User: One phenylalanine stands out on this target, in a loop just ahead of a beta strand. The target is TsaE, a tRNA threonylcarbamoyladenosine biosynthesis protein from Bacillota, and the binder is a 92-residue miniprotein.

Target sequence: METVLLENMREQDTEALGRNLAAALFDGAFLALYGGLGAGKTAFARALAEGLGISGVVSPTFTILREYEGRLPFAHFDAYRLNSARELYDIGFEDSLARGGVIVMEWCENVTEALPAGRLDIRITGDGDAPRAIALTARGARHKALLEAIR

Starting binder: QPRSLYEKGALVPMIINGQRLYLDIRPFKRPSEEEKEEHKEHLKELFADYTEEDIERVIEILREAIEEAPPERREALETLLELVEEILEEMQ

A model of the two together, with the target as the first chain:
């Protein structure tokens, strides 16, 4: 397990991080996003998707899962309205894992027990117009390599 | 034994342009007029890249869901359909 802390991140820095990570994404990558409302999780997810050639990623206010096709298959989950890992599985989470490609999940604290052991945890802290602190924690060899690629 | 989101009737699964989308209909059960306006704006964001044909497909799916819905789901689905129809009208 390896953690990188990035401080003083403005919106353009967070977007650049998303694009840089996208260049190193691989089939089976799982990115778990943490942070409060307005922290920048969706802006990061959009920048990541744009690096895969995907446009149109938006705030998932009423969606729990939206799939996209880019350089890799891309699944954007929002667990905000979920109460358990069971509910996540009911909406086809296992099918999304089996599909391959990249999974990005917002509000993972609601479904922690369902998260794959191999993943990249991304914690965005800060609010309002203040710069963010972003902590990236890689779990497993492939996600460690992803994190090293953007150092 | 908690019921799944499908068993509770909380979700409408869709396939638009070959891509899966799962909509949560719970916010559309008896929203206030202020909430309806907020929900409509969020739906416009969700559908920002959709063509009129894509929105018509969403409407078709919602109408089919209403036809099959038990009473407890029907009100939320009808409110959601109304808002999506308004969005299509504004595009035309």
């Amino acid at each position: 397990m390896e953690t990188v802390l990035l401080e003083n991140m403005r919106e353009q820095d967070t977007e650049a991080l998303g694009r840089n990570l996208a260049a190193a994404l691989f089939d089976g990558a799982f990115l778990a996003l943490y942070g409060g409302l307005g922290a920048g999780k969706t802006a990061f997810a959009r920048a990541l998707a744009e690096g895969l050639g995907i446009s149109g990623v938006v705030s998932p206010t009423f969606t729990i899962l939206r799939e996209y096709e880019g350089r890799l298959p891309f699944a954007h989950f929002d667990a905000y309205r979920l109460n358990s890992a069971r509910e996540l599985y009911d909406i086809g989470f296992e099918d999304s894992l089996a599909r391959g490609g990249v999974i990005v999940m917002e509000w993972c604290e609601n479904v922690t027990e369902a998260l794959p052991a191999g993943r990249l945890d991304i914690r965005i802290t800060g609010d309002g117009d203040a710069p963010r602190a972003i902590a990236l924690t890689a779990r497993g060899a492939r996600h460690k390599a992803l994190l090293e690629a953007i150092r | 034994q908690p019921r799944s989101l499908y068993e509770k009737g909380a979700l409408v699964p869709m396939i638009i342009n070959g891509q899966r989308l799962y909509l949560d209909i719970r916010p559309f059960k008896r929203p206030s007029e202020e909430e309806k306006e907020e929900h409509k704006e969020h739906l416009k964001e969700l559908f920002a890249d959709y063509t009129e044909e894509d929105i018509e497909r969403v409407i078709e799916i919602l109408r089919e869901a209403i036809e099959e819905a038990p009473p407890e789901r029907r009100e939320a689905l009808e409110t959601l359909l109304e808002l999506v129809e308004e969005i299509l009208e504004e595009m035309q």

How do they fit together?

Expert: All the structures and binding effects here are computed, and none is measured. That phenylalanine is the target's Phe62, and the binder's first helix and a neighboring loop gather around it. The binder's second strand pairs with the target's backbone from Phe62 to Glu67, while its N-terminal loop meets a target helix at Glu87 and Asp90. Each variant carries substitutions in the binder and is compared with the template, meaning the best design so far.

User: What does Phe28Glu do?

Expert: It is predicted to bind more weakly, so the template stays. Phe28, in a binder loop, rests against the target's Phe62. The variant has no reliable modelled position on the target, but a carboxylate is probably a poor replacement for a ring beside another aromatic ring.

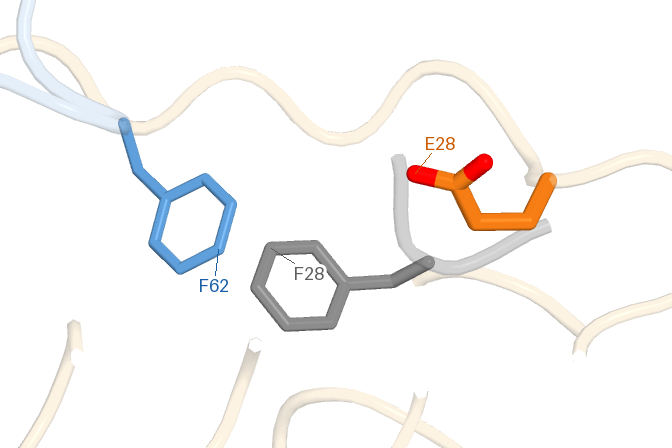
Phe28Glu overlaid on the template's pose near the target's Phe62, with the old side chain gray, the new one orange and target residues blue. Each close-up shows one of several predicted models, with close polar atoms joined by dashes; only those that persist from model to model count as bonds in the text.

User: How about Arg20Lys, Leu43Ala and Glu45His together?

Expert: This variant comes out behind in the prediction and is dropped. Arg20, on the second strand, forms a salt bridge with the target's Glu67 and a hydrogen bond to its Ser96. On the first helix, Leu43 contacts the target's Phe62 and Glu45 just grazes its Val58. Lysine offers fewer hydrogen bonds and alanine less surface, but the new placement is uncertain and no single substitution can be blamed.

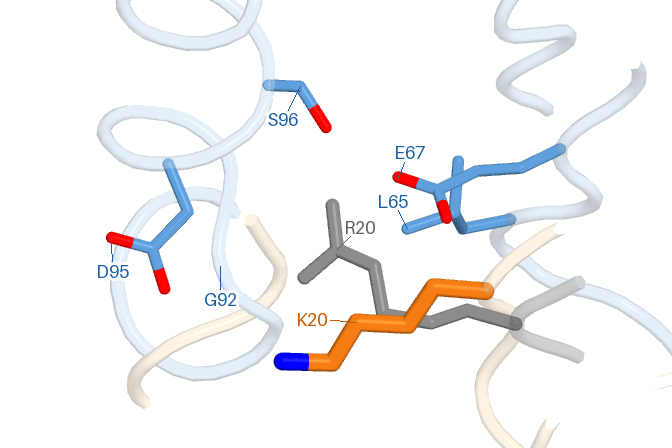
Arg20Lys overlaid on the template's pose, with the target's Glu67, Gly92 and Ser96.

User: And Leu11Met with Leu21Tyr and Asp24Glu?

Expert: The combination is inferior by the score, leaving the template unchanged. Leu11, on the first strand, lies against the target's Ile64 and Ile91. On the second strand, Leu21 meets the target's Thr63 and Arg66, and Asp24 forms a salt bridge with its Arg81. All three replacements are longer and may disturb the fit, though the model settles on no clear arrangement that would separate their effects.

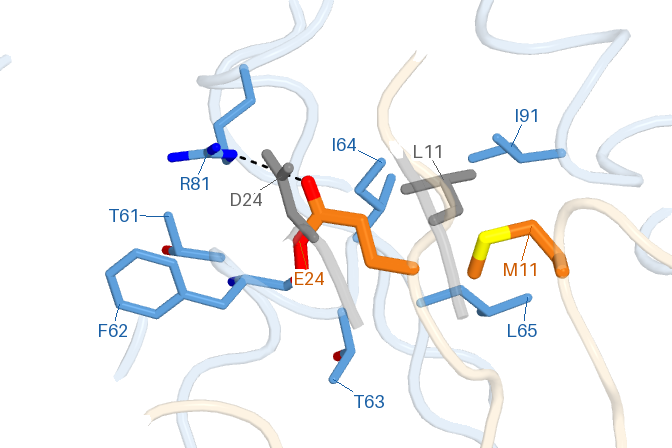
Asp24Glu and Leu11Met, with the target's Phe62, Ile64, Arg81 and Ile91.

User: What happens with Glu45Phe?

Expert: It is predicted to bind better and becomes the template. Where glutamate only skimmed the target's Val58, the ring lies against both Gly56 and Val58, plausibly covering nonpolar surface. Nearby contacts shift too: the binder's His42 trades the target's Thr61 for Pro60, and its Leu21 and Leu46 leave the target's Thr63.

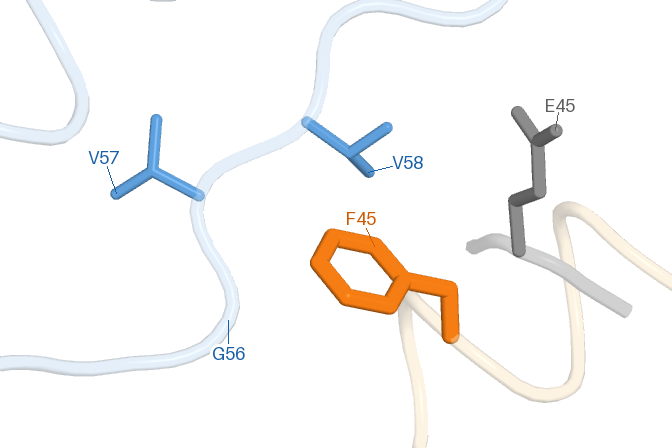
Glu45Phe, with the target's Gly56, Val57 and Val58.

User: What about the next residue along, with Leu46Asp?

Expert: Predicted binding is far weaker, and leucine stays. This first-helix residue contacts the target's Val58 and Arg66, and its backbone hydrogen-bonds to that arginine. Aspartate might seem a natural partner for arginine, yet the variant cannot be placed with confidence. The position likely needs nonpolar bulk more than charge.

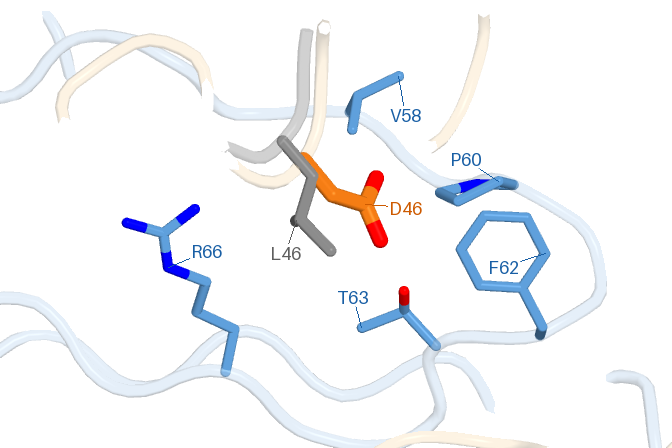
Leu46Asp overlaid on the template's pose, with the target's Val58, Pro60 and Arg66.

User: How does Asp49Trp fare?

Expert: It comes out far behind in the prediction and is set aside. Asp49, in the loop after the first helix, forms a salt bridge with the target's Arg66. No dependable complex emerges for tryptophan, which presumably suffers from losing that charge pairing, from its bulk, or from both.

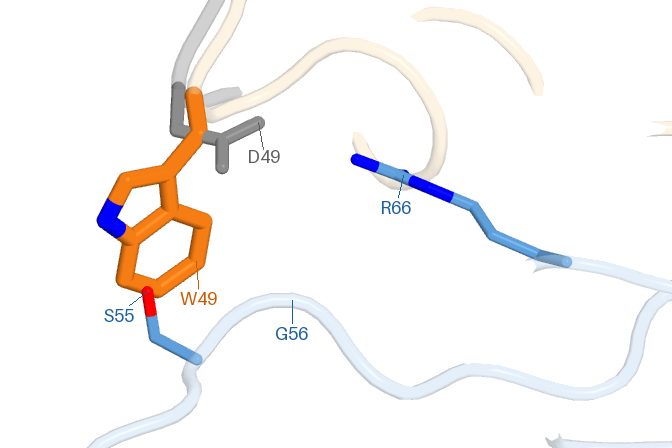
Asp49Trp overlaid on the template's pose, with the target's Ser55, Gly56 and Arg66.

User: And Leu21Phe on its own?

Expert: The variant is predicted to bind much worse, so Leu21 remains. Leucine leans on the target's Arg66 beside the paired strands. Phenylalanine is also hydrophobic, but its docking is unresolved, which suggests that shape matters here as well as nonpolar character.

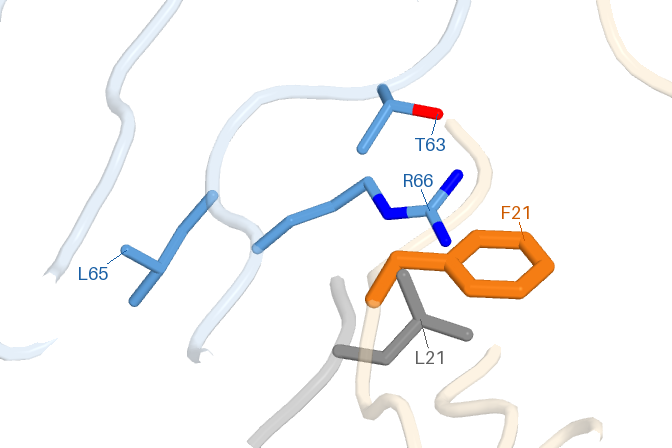
Leu21Phe, with the target's Thr63, Leu65 and Arg66.

User: What do Tyr6Phe, Leu11Gln and Leu43Phe do as a set?

Expert: They are far inferior by the score, and none is kept. In the template, Tyr6 in the N-terminal loop touches the target's Asp90, Leu11 its Ile91 and Leu43 its Phe62. The set removes a hydroxyl, makes a nonpolar contact polar and enlarges a neighbor of Phe62. Any of these could matter, and the variant's contacts are too uncertain to say which.

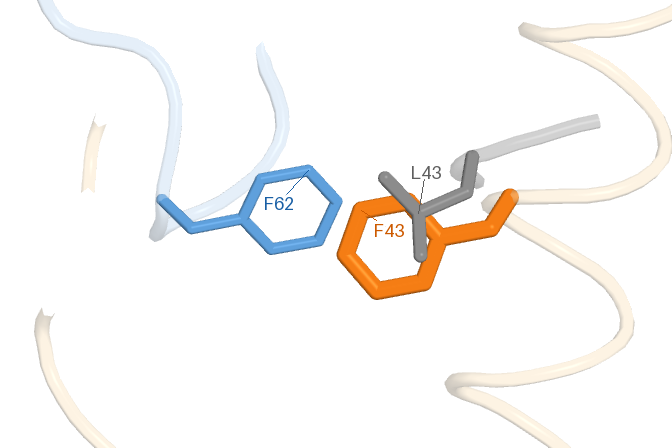
Leu43Phe overlaid on the template's pose, with the target's Phe62.

User: What is the effect of Leu23Met?

Expert: Binding is predicted to be weaker, and the template stands. Leu23, on the second strand, sits against the target's Phe62 and Thr63, whereas methionine makes only glancing contact with them. The binder's Leu21 and Leu46 regain the target's Thr63, and His42 moves from Pro60 back to Thr61, apparently without making up the loss. Branched leucine seems to fill this space better.

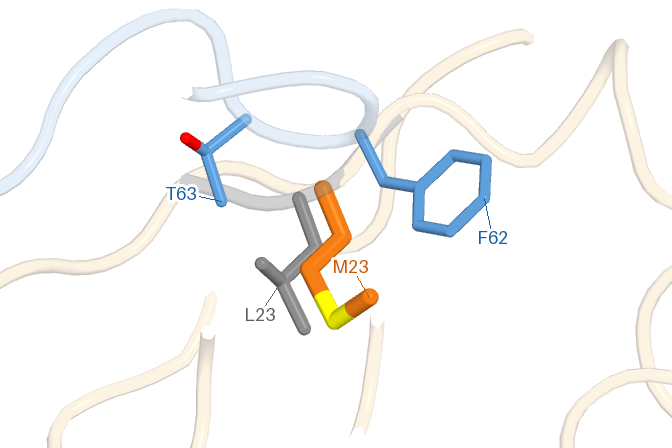
Leu23Met, with the target's Phe62 and Thr63.

User: How does His42Glu turn out?

Expert: It comes out ahead in the prediction and joins Phe45 in the template. Both histidine and glutamate at this first-helix position contact the target's Pro60 and Phe62, so the contacts do not explain the gain. Glutamate generally favors helices more than histidine does, which may contribute.

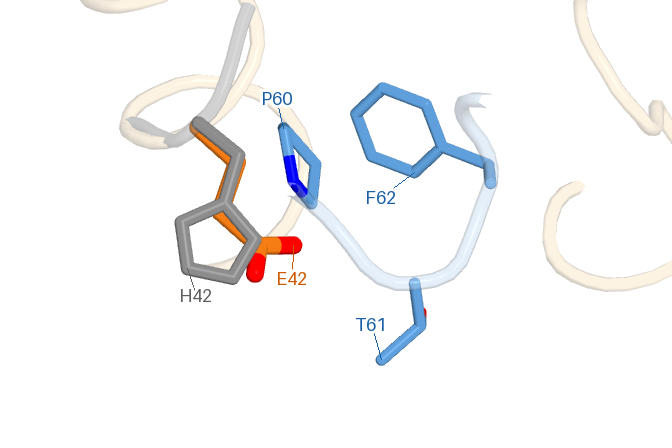
His42Glu, with the target's Pro60, Thr61 and Phe62.

User: And Leu21Met?

Expert: This one is predicted to bind worse and is not carried forward. Leucine's contact with the target's Arg66 gives way to a light brush against Leu65 and Arg66. The binder's Leu46 gains the target's Pro60, but Leu5 loses the target's Leu82, Arg20 its Leu65, and Lys8 a salt bridge with its Glu87. Taken with the phenylalanine result, this points to a preference for leucine's compact shape.

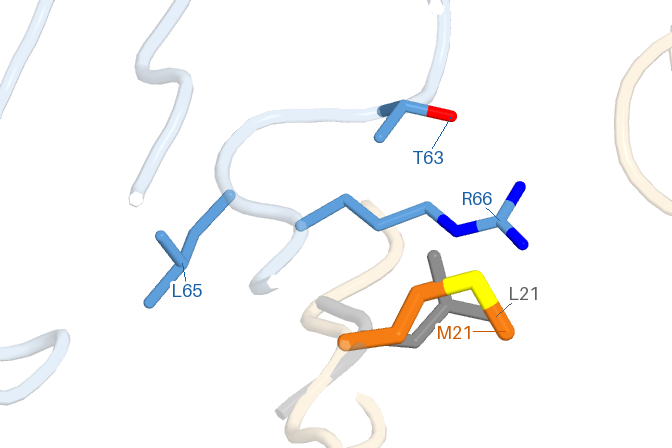
Leu21Met, with the target's Thr63, Leu65 and Arg66.

User: What does Arg20Asp do?

Expert: It is predicted to bind far more weakly, so arginine stays. In this template, Arg20 lies along the target's Leu65, pairs with Glu67 through both backbone and charge, and hydrogen-bonds to Ser96 and the backbone of Gly92. The variant has no trustworthy placement. Aspartate is probably too short to span those partners, and it would share the charge of the target's Glu67.

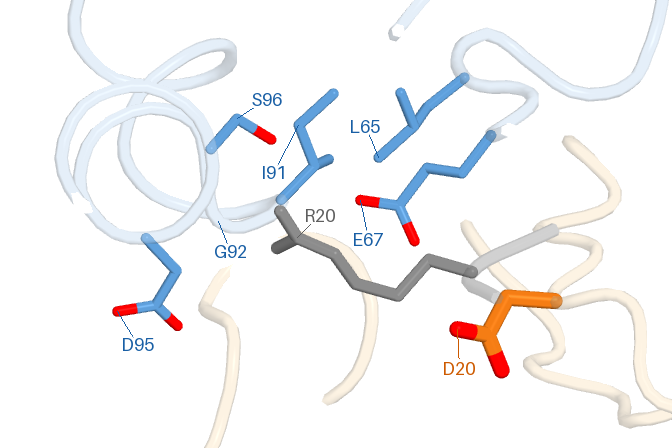
Arg20Asp, with the target's Glu67, Gly92, Asp95 and Ser96.

User: What about Asp24Pro, Phe45Ala and Leu46Tyr together?

Expert: The variant falls far behind in the prediction and is discarded. Asp24 makes a backbone hydrogen bond with the target's Phe62 as well as its salt bridge with Arg81, while Phe45 and Leu46 both contact the target's Val58. Proline has neither a backbone NH nor a charge, alanine removes a ring, and tyrosine adds one. With the complex poorly defined, their shares are unknown.

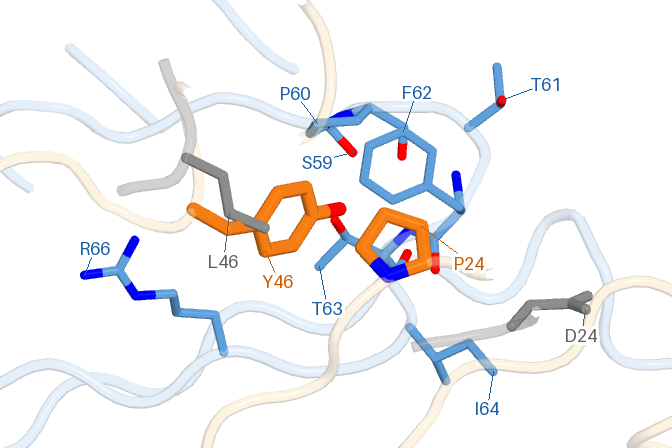
Asp24Pro and Leu46Tyr overlaid on the template's pose, with the target's Pro60, Phe62, Ile64 and Arg66.

User: And Leu11Tyr, Leu21Glu and Asp24Leu?

Expert: By the score this set is far inferior, and the template holds. It replaces the leucines touching the target's Ile91 and Arg66 and removes the charge facing its Arg81, and no convincing complex results. Every variant altering Leu11 or Asp24 so far also changes other residues, so neither position's importance is isolated.

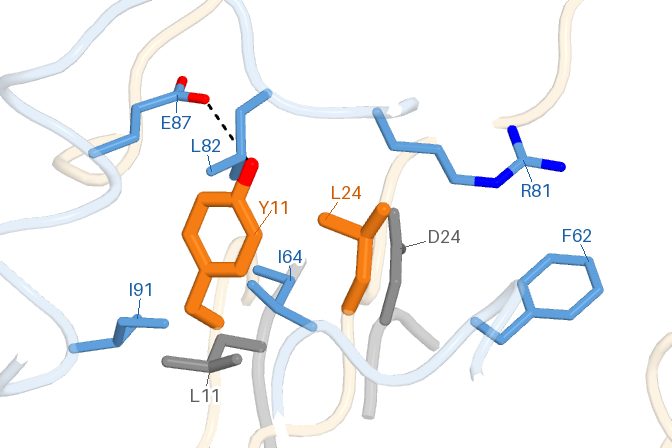
Asp24Leu and Leu11Tyr, with the target's Ile64, Arg81 and Ile91.

User: How does Tyr22Ile compare?

Expert: It is predicted to bind much more tightly and becomes the template. Like tyrosine, isoleucine on this second strand makes backbone hydrogen bonds with the target's Ile64 and Leu65 and contacts Leu65 and Ile91. It also adds side-chain contact with Ile64. A beta-branched residue suits a strand and likely nests better in this aliphatic patch. The gain comes even though the binder's Leu11 loses the target's Ile91 and Phe45 slips away from its Val58.

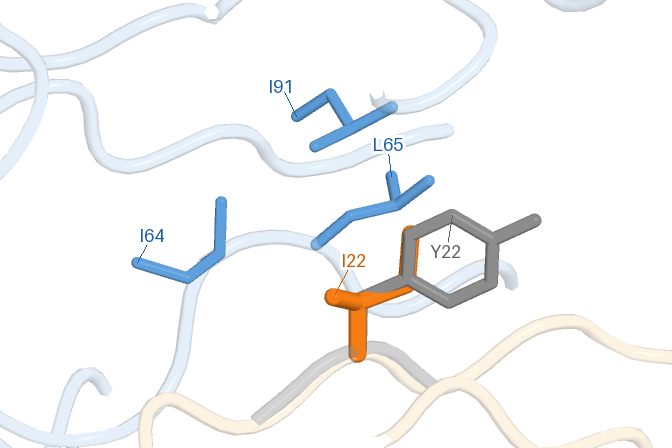
Tyr22Ile, with the target's Ile64, Leu65 and Ile91.

User: What happens with Phe45Glu, Ile55Met and Ile59Val?

Expert: This variant is superior by the score, and all three are kept. Position 45 returns to its original glutamate, which grazes the target's Val58 just as the ring does by now. Binder positions 55 and 59, on the second helix, have no lasting target contact before or after. The binder's Ser4 gains the target's Glu87, and Tyr50 loses its Arg66. These contacts do not clearly account for the gain, and no one substitution can take the credit.

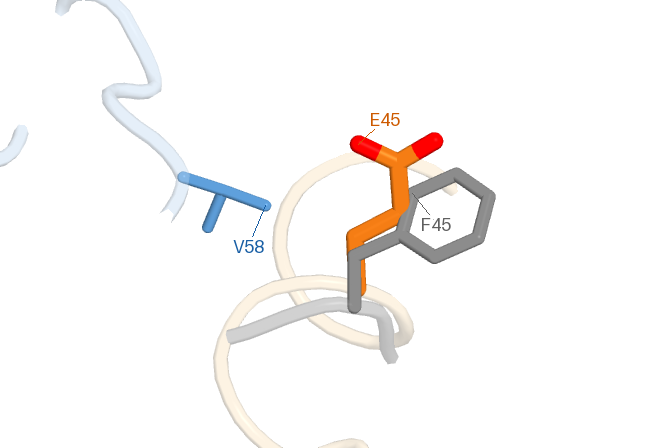
Phe45Glu, with the target's Val58.

User: Which design is best overall?

Expert: That last variant, which carries Tyr22Ile, His42Glu, Ile55Met and Ile59Val relative to the start. It is predicted to bind far better than the starting binder, with a confidently modelled interface.

Final binder: QPRSLYEKGALVPMIINGQRLILDIRPFKRPSEEEKEEHKEELKELFADYTEEDMERVVEILREAIEEAPPERREALETLLELVEEILEEMQ

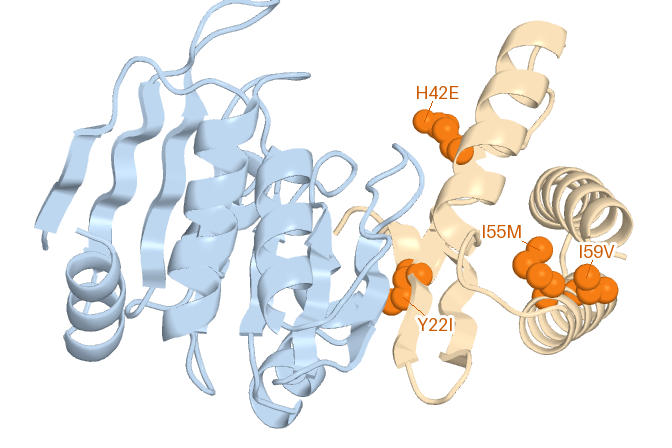
The final complex, with the target pale blue, the binder pale orange and side chains that differ from the start as orange spheres.

User: So what does this target want from a binder?

Expert: The predictions favor a strand that pairs with the target's backbone from Phe62 to Glu67. On that binder strand, they favor isoleucine at 22 against the target's Ile64, Leu65 and Ile91, leucine at 21 and 23, and arginine at 20 reaching the target's Glu67 and Ser96. Asp24 keeps its salt bridge with the target's Arg81, though it is never tested alone.

Around the target's Phe62, the favored design keeps Phe28, His39 and Leu43, with glutamate preferred over histidine at 42. Further along, nonpolar Leu46 covers the target's Val58 and Pro60, and acidic Asp49 meets its Arg66. A ring at binder position 45 helps in one template but is dispensable in a later one.

The predictions disfavor acidic residues at binder positions 20, 28 and 46, tryptophan in place of Asp49, phenylalanine at 21, and methionine at either 21 or 23.